# A nanobody against the cell filamentation protein Fic

The target is the cell filamentation protein Fic from Corynebacterium.

Target sequence, possibly a single domain of the protein: MGFPSLSGEQLLIIADVFCAEYDVDVADFSALYAAASVTRAQFSGIRVHTPDTVGPALAATIIKLAPLTDRNAEFSEQVLLVYQAYLELFG

Starting nanobody, numbered sequentially rather than by an antibody scheme: QLQLVESGGGLVQAGGSLRLSCTASGSSDIMGWFRQGPGKEREFVASIVVSRGKTYYADSVKGRFTISRDNAKNTLYLQMNSLKSEDTAVYYCAAADLSGPGFGRHHWGKGTRVTVSS

Computed backbone of the complex, before any changes:
């Protein structure tokens, strides 16, 4: 099933907005890009996630990898909303 | 610049119902509810894509809560039925924009308290 993925660059844009608002920083850019790659994850050419599971998976991965210096749980919530909108409007 | 004001919180007995409202000063691409219970981390509850009406729910509230929106009033609702003690939390209205200079911007209300007594 085809649905839009979120690029690392798009996730960085969201992170920059969040970081400016909450006065935090990106601590690990590679963790940020790795989290975004969850939205493209495939096994044997088949997407690992569905449109219903991919948002929560991205949010959970952000919490686990903790790409920001602080407030990664709050960041994951913002990313979830943005990505849910992106999935529906560009899917 | 987007203002979100929640209302409708209060004390309710287990098994009861409550409707939360969130009035927005303007439009956004997606609106939703998050909640934070005593001693817990904030968690997603429900969201709605404003232009399309697509909804998402946390598993813990599916079948009991209904998110909806009155587009004319820019008002988001959360109808909460069959309330349980674990639904006790401060409920926050949230919004996010996807397009234009607002990509990735988010907005949060100050919250409204819901207490479910047994």
């Amino acid at each position: 099933m085809g649905f839009p993925s979120l690029s690392g660059e798009q996730l960085l844009i969201i992170a920059d907005v969040f970081c400016a608002e909450y006065d935090v920083d990106v601590a690990d850019f590679s963790a940020l890009y790795a989290a975004a790659s969850v939205t493209r994850a495939q096994f044997s050419g088949i997407r690992v996630h569905t449109p219903d599971t991919v948002g929560p998976a991205l949010a959970a991965t952000i919490i686990k990898l903790a790409p920001l210096t602080d407030r990664n749980a709050e960041f994951s919530e913002q990313v979830l909303l943005v990505y849910q909108a992106y999935l529906e409007l560009f899917g | 610049q987007l203002q979100l004001v929640e209302s409708g919180g209060g004390l309710v007995q287990a098994g009861g119902s409550l409707r939360l409202s969130c009035t927005a000063s303007g439009s956004s691409d997606i609106m939703g509810w998050f909640r934070q219970g005593p001693g817990k981390e904030r968690e997603f509850v429900a969201s709605i894509v404003v232009s399309r009406g697509k909804t998402y729910y946390a598993d813990s509230v599916k079948g009991r809560f209904t998110i909806s929106r009155d587009n004319a009033k820019n008002t988001l609702y959360l109808q909460m039925n069959s309330l349980k003690s674990e639904d006790t939390a401060v409920y926050y209205c949230a919004a996010a924009d996807l397009s234009g200079p607002g990509f990735g911007r988010h907005h949060w209300g100050k919250g409204t308290r819901v207490t479910v007594s047994s």

None of these binders has been made or tested, so every structure and every effect on binding is a prediction.

## The CDR2 region and the target's Glu88

The first mutant changes the binder's Val49 to Glu, and it is predicted to bind far more weakly than the starting design. Val49, in the region of the second binding loop (CDR2), rests against the target's Glu88 and Leu89. With glutamate there, the nanobody cannot be placed reliably on the target. A negative charge beside Glu88 may contribute, as may the loss of valine's compact shape.

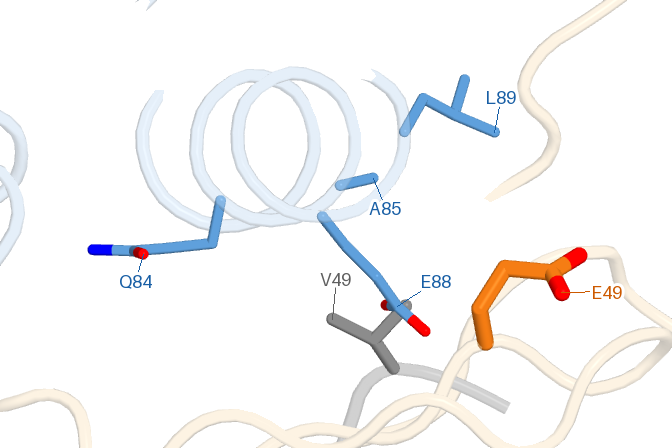
Val49 to Glu, with the old side chain in gray, the new one in orange and the target's Gln84, Ala85, Glu88 and Leu89 in blue. Dashes in these pictures mark polar contacts in a single prediction; the text follows the consensus of the predictions, so the two can differ.

Changing Val49 to Ile also gives a much poorer predicted binder. Isoleucine is hydrophobic and branched like valine, and only one carbon larger, yet the contacts with the target's Glu88 and Leu89 give way to an uncertain binding arrangement. Since a charged and a nonpolar replacement both fare badly, the likely constraint is space.

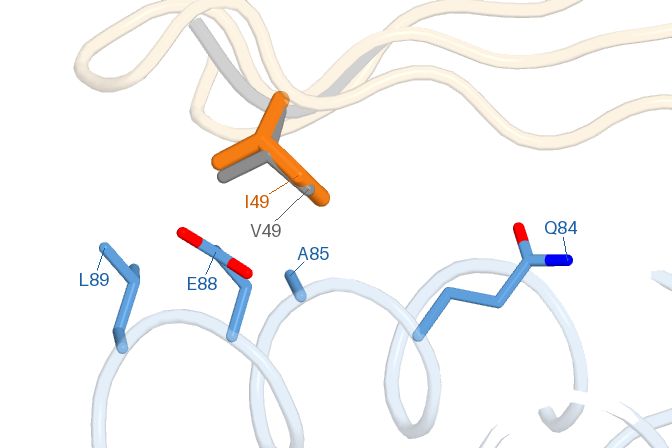
Val49 to Ile, beside the target's Gln84, Ala85, Glu88 and Leu89.

Further along the loop, mutating Ser51 to Phe is expected to hurt severely. The serine only grazes the target's Leu89, and the mutant has no dependable placement from which to read new contacts. An aromatic ring may be too bulky for this edge of the interface, even with a leucine nearby.

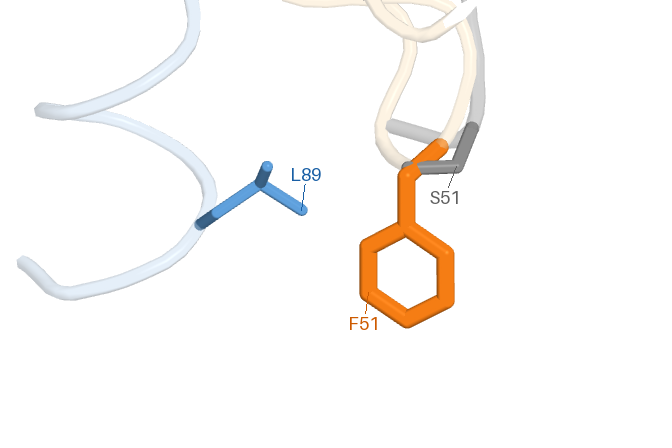
Ser51 to Phe, with the target's Leu89.

With Lys54 to Arg, the modelled interaction gets stronger. The binder's lysine lies against the target's Glu88. Arginine keeps that contact and adds a salt bridge to Asp52, in a loop of the target. Its longer reach and broad, positively charged guanidinium group probably let it engage one acidic residue while still resting on the other. This mutant becomes the current lead.

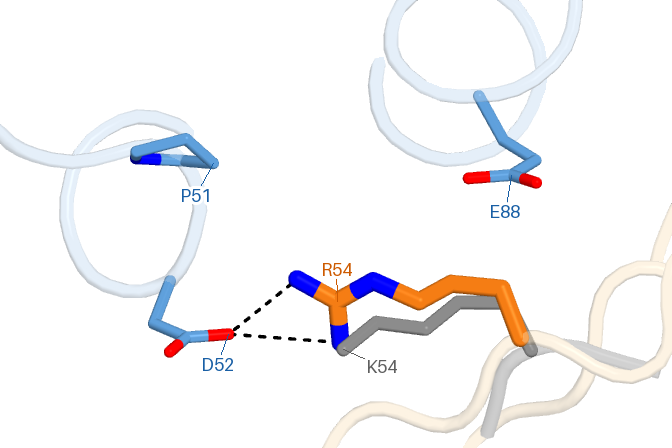
Lys54 to Arg, with the target's Pro51, Asp52 and Glu88.

Taking the new Arg54 to His makes predicted binding much weaker than in the current lead. Where arginine spans the target's Asp52 and Glu88, histidine yields no well-defined complex. It is shorter and mostly uncharged at neutral pH, so it presumably supplies neither the reach nor the charge that this acidic patch favors.

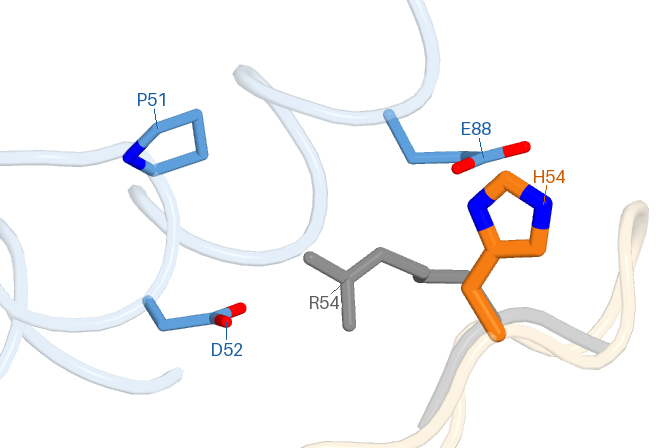
Arg54 to His, with the target's Pro51, Asp52 and Glu88.

The mutation of Arg54 to Glu is likewise expected to hurt a great deal. The model no longer settles on a binding geometry. Glutamate reverses the charge that pairs with the target's Asp52, and repulsion from both Asp52 and Glu88 is a reasonable inference. The current lead keeps Arg54.

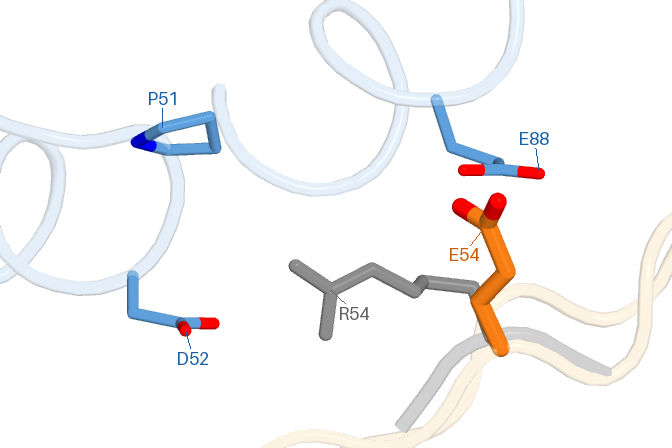
Arg54 to Glu, with the mutant laid onto the earlier design's pose near the target's Pro51, Asp52 and Glu88.

## The CDR3 and CDR2 sides of the interface

In the third binding loop (CDR3), changing Gly104 to Phe produces a poorer predicted binder. The glycine backbone forms a hydrogen bond with the target's Gln78. Phenylalanine instead meets the target's Ile13, Ile14 and Val82, while the hydrogen bond disappears and the binder's neighboring Phe103 loses its contact with Ile13. The new ring seems to compete with the existing one, a reminder that added hydrophobic contact can cost more than it brings.

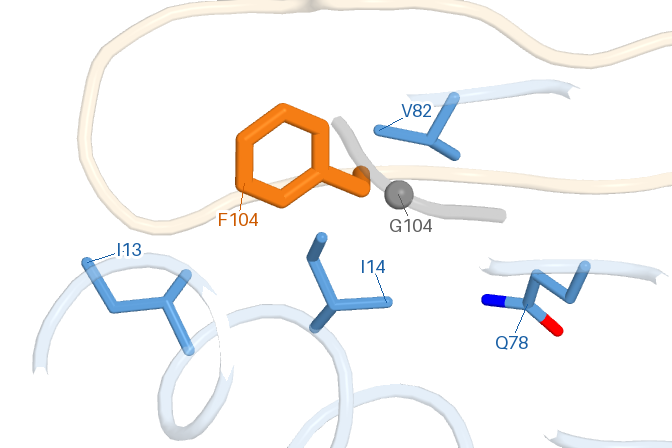
Gly104 to Phe, among the target's Ile13, Ile14, Gln78 and Val82.

Back in CDR2, Val49 to Ile is now made with Arg54 present, and the modelled interaction again gets far weaker. Valine's fit against the target's Glu88 and Leu89 is replaced by no trustworthy arrangement. The added salt bridge nearby apparently cannot compensate for a larger side chain here.

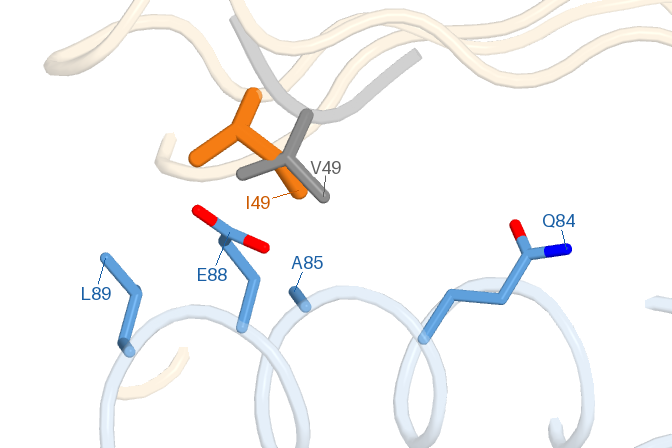
Val49 to Ile, shown with the target's Gln84, Ala85, Glu88 and Leu89.

The CDR3 mutant carrying Gly102 to Leu is predicted to bind more tightly. Neither residue makes a consistent contact with the target in this comparison, so the contacts do not explain the gain. One possibility is that replacing a flexible glycine steadies the loop. Leu102 joins Arg54 in the current lead.

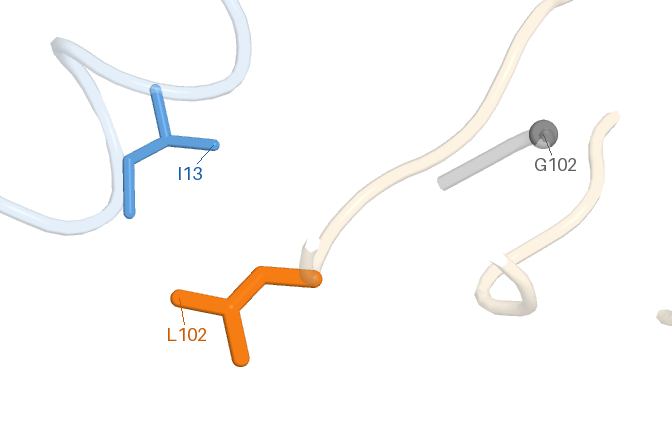
Gly102 to Leu, with the old binder laid onto the new pose and the target's Ile13 drawn.

On this background, Arg54 to Glu once more gives a far poorer predicted binder. The arginine that bridges to the target's Asp52 and leans on Glu88 is gone, and the complex becomes uncertain. Seeing this with either residue at binder position 102 supports the idea that the acidic patch disfavors a negative partner.

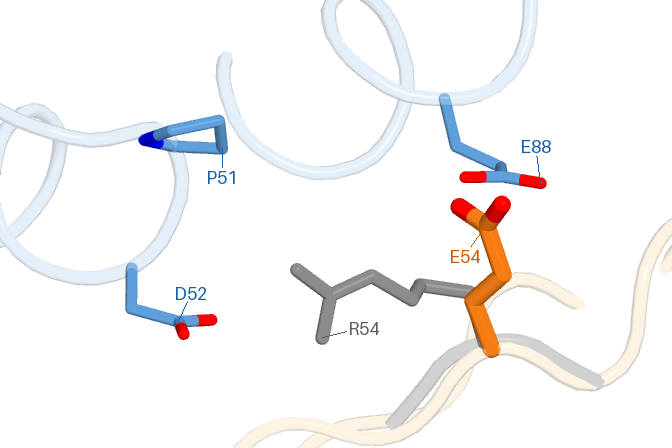
Arg54 to Glu, superimposed on the earlier design's pose, with the target's Pro51, Asp52 and Glu88.

Changing Ser51 to Arg sharply weakens the modelled interaction. Serine's glancing contact with the target's Leu89 is lost, and arginine finds no lasting partner. The binder's adjacent Arg52 also stops resting on Leu89. Together with the phenylalanine mutant, this suggests that large side chains at position 51 disturb how the loop sits.

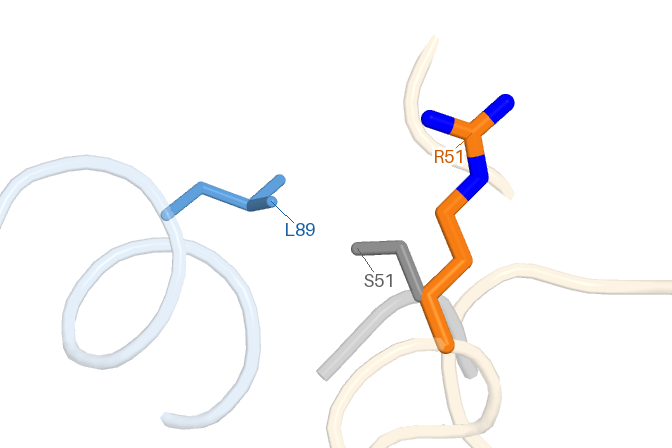
Ser51 to Arg, with the target's Leu89.

## The helix face around the target's Leu81

In the first binding loop, Ile30 to Val is expected to hurt. The binder's isoleucine covers the target's Leu81, Gln84 and Ala85, whereas valine, one carbon smaller, no longer reaches Gln84. Elsewhere, the binder's Val49 gains contact with the target's Ala85, and the binder's Leu98 loses contact with the target's Val82. The interface appears to shift around the smaller residue without recovering its fit.

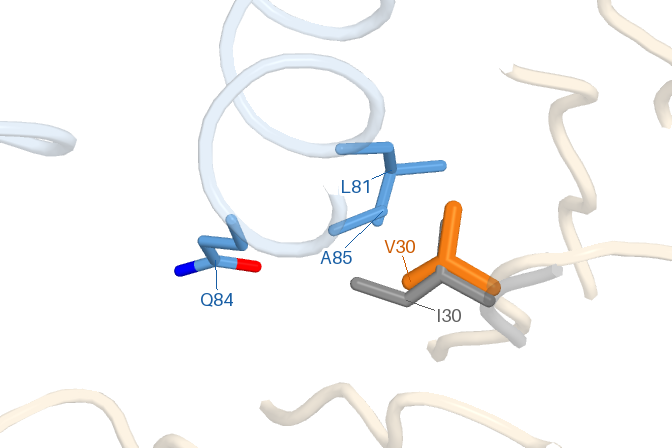
Ile30 to Val, facing the target's Leu81, Gln84 and Ala85.

A mutant with Ser47 changed to Tyr is predicted to bind much more weakly. The binder's serine makes a hydrogen bond to the target's Gln84, and with tyrosine no reliable complex emerges. Both side chains carry a hydroxyl, but tyrosine holds it at the far end of a large ring, which probably overshoots Gln84 and crowds the helix.

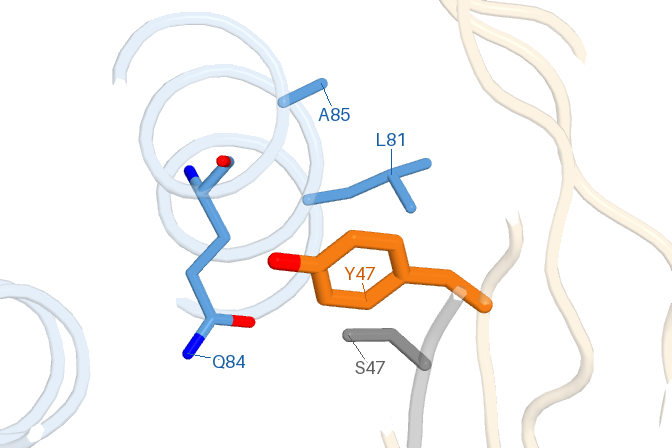
Ser47 to Tyr, with the target's Leu81, Gln84 and Ala85.

When Ile30 goes to Ala, the modelled interaction gets far weaker. Alanine only brushes the target's Leu81 and Ala85 and misses Gln84. The binder's Val49 again picks up Ala85, but its Tyr56 loses a hydrogen bond to the backbone of the target's Gln84. The decline from isoleucine through valine to alanine suggests that hydrophobic volume at position 30 helps seat the nanobody on the helix.

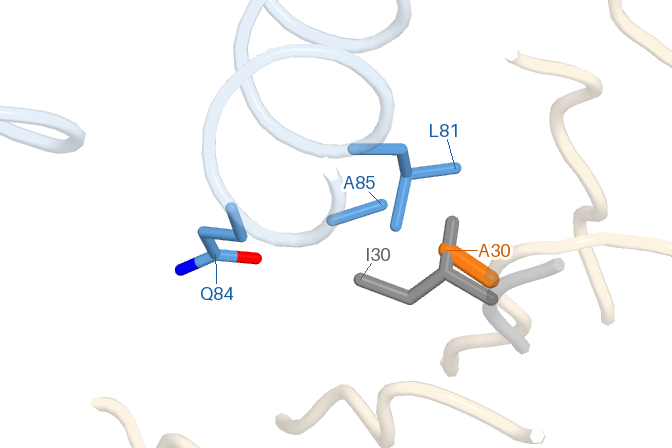
Ile30 to Ala, facing the target's Leu81, Gln84 and Ala85.

At the base of CDR3, Ala96 to Tyr makes a much poorer predicted binder. Alanine's methyl group sits against the target's Leu81, while the tyrosine mutant cannot be positioned with any certainty. The surfaces probably approach too closely here to admit a ring.

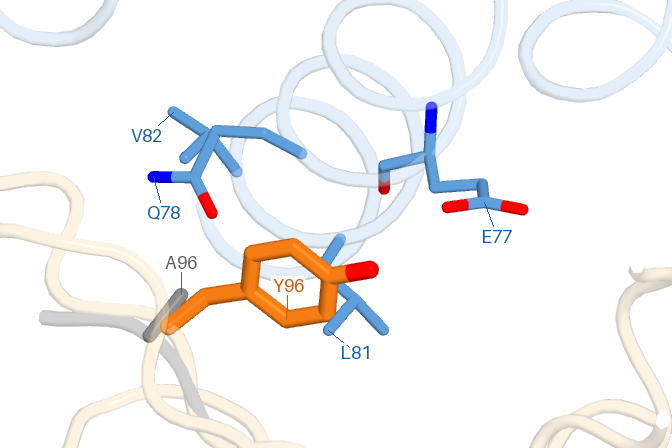
Ala96 to Tyr, laid onto the earlier design's pose, with the target's Glu77, Gln78, Leu81 and Val82.

Near the other end of CDR3, His106 to Met is expected to help. Histidine contacts the target's Phe18, Tyr22 and Gln78, with hydrogen bonds to Tyr22 and Gln78. Methionine gives up those bonds and lies along the target's Glu77, Gln78 and Leu81. Its flexible, nonpolar chain may fit well against the leucine and the carbon portions of the polar residues. Hydrogen bonds can be worth less than they appear, because their partners must first shed water. Met106 is carried forward.

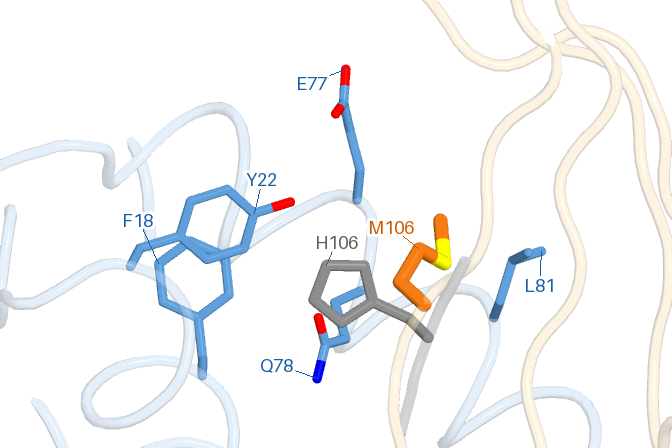
His106 to Met, among the target's Phe18, Tyr22, Glu77, Gln78 and Leu81.

## The interface as a whole

The best design overall combines Lys54 to Arg, Gly102 to Leu and His106 to Met. It is a far better predicted binder than the starting nanobody, and its interface is modelled with confidence. In this complex the binder's Leu102 does touch the target, at Gln10 and Tyr86, although that does not establish why the mutation is favored when first made.

Final sequence: QLQLVESGGGLVQAGGSLRLSCTASGSSDIMGWFRQGPGKEREFVASIVVSRGRTYYADSVKGRFTISRDNAKNTLYLQMNSLKSEDTAVYYCAAADLSGPLFGRMHWGKGTRVTVSS

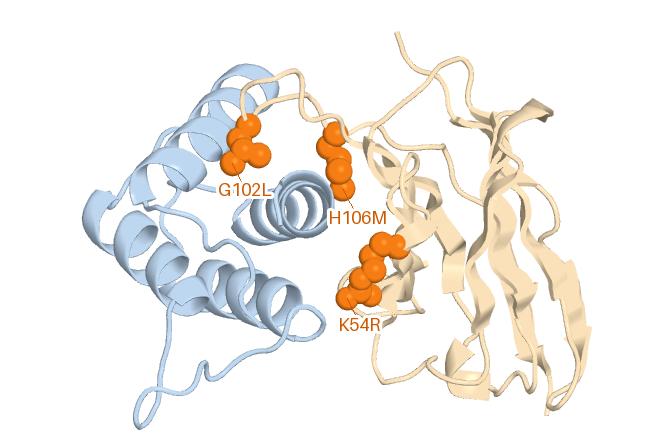
The whole final complex, with the target in pale blue, the binder in pale orange and the side chains that differ from the start as orange spheres.

The predictions favor a binder that covers the target's helix from Glu77 to Phe90 with closely fitted, largely nonpolar side chains. Around the target's Leu81, that means the full bulk of Ile30, a small Ala96 and a flexible Met106 on the binder. The binder's Phe34, Phe44, Leu98 and Trp108 also line this helix, while its Phe103 reaches the target's Ile13 and Val17, though no mutant tests these positions. At binder position 102, leucine is preferred to glycine.

The acidic residues at the margins are matched by positive charge. Arginine is the best of the residues tried at binder position 54, where it pairs with the target's Asp52, and the binder's Arg42 and Arg52 form salt bridges with the target's Glu77 and Glu88, respectively. The favored designs also keep hydrogen bonds from the binder's Ser47 and Tyr56 to the target's Gln84, and from the backbone of the binder's Gly104 to the target's Gln78.

The predictions argue against glutamate at binder positions 49 and 54, histidine at 54, a smaller side chain at 30, and added bulk at 47, 49, 51, 96 or 104. Fit appears to matter as much as chemical class, since a single carbon added to Val49 or removed from Ile30 is enough to weaken predicted binding.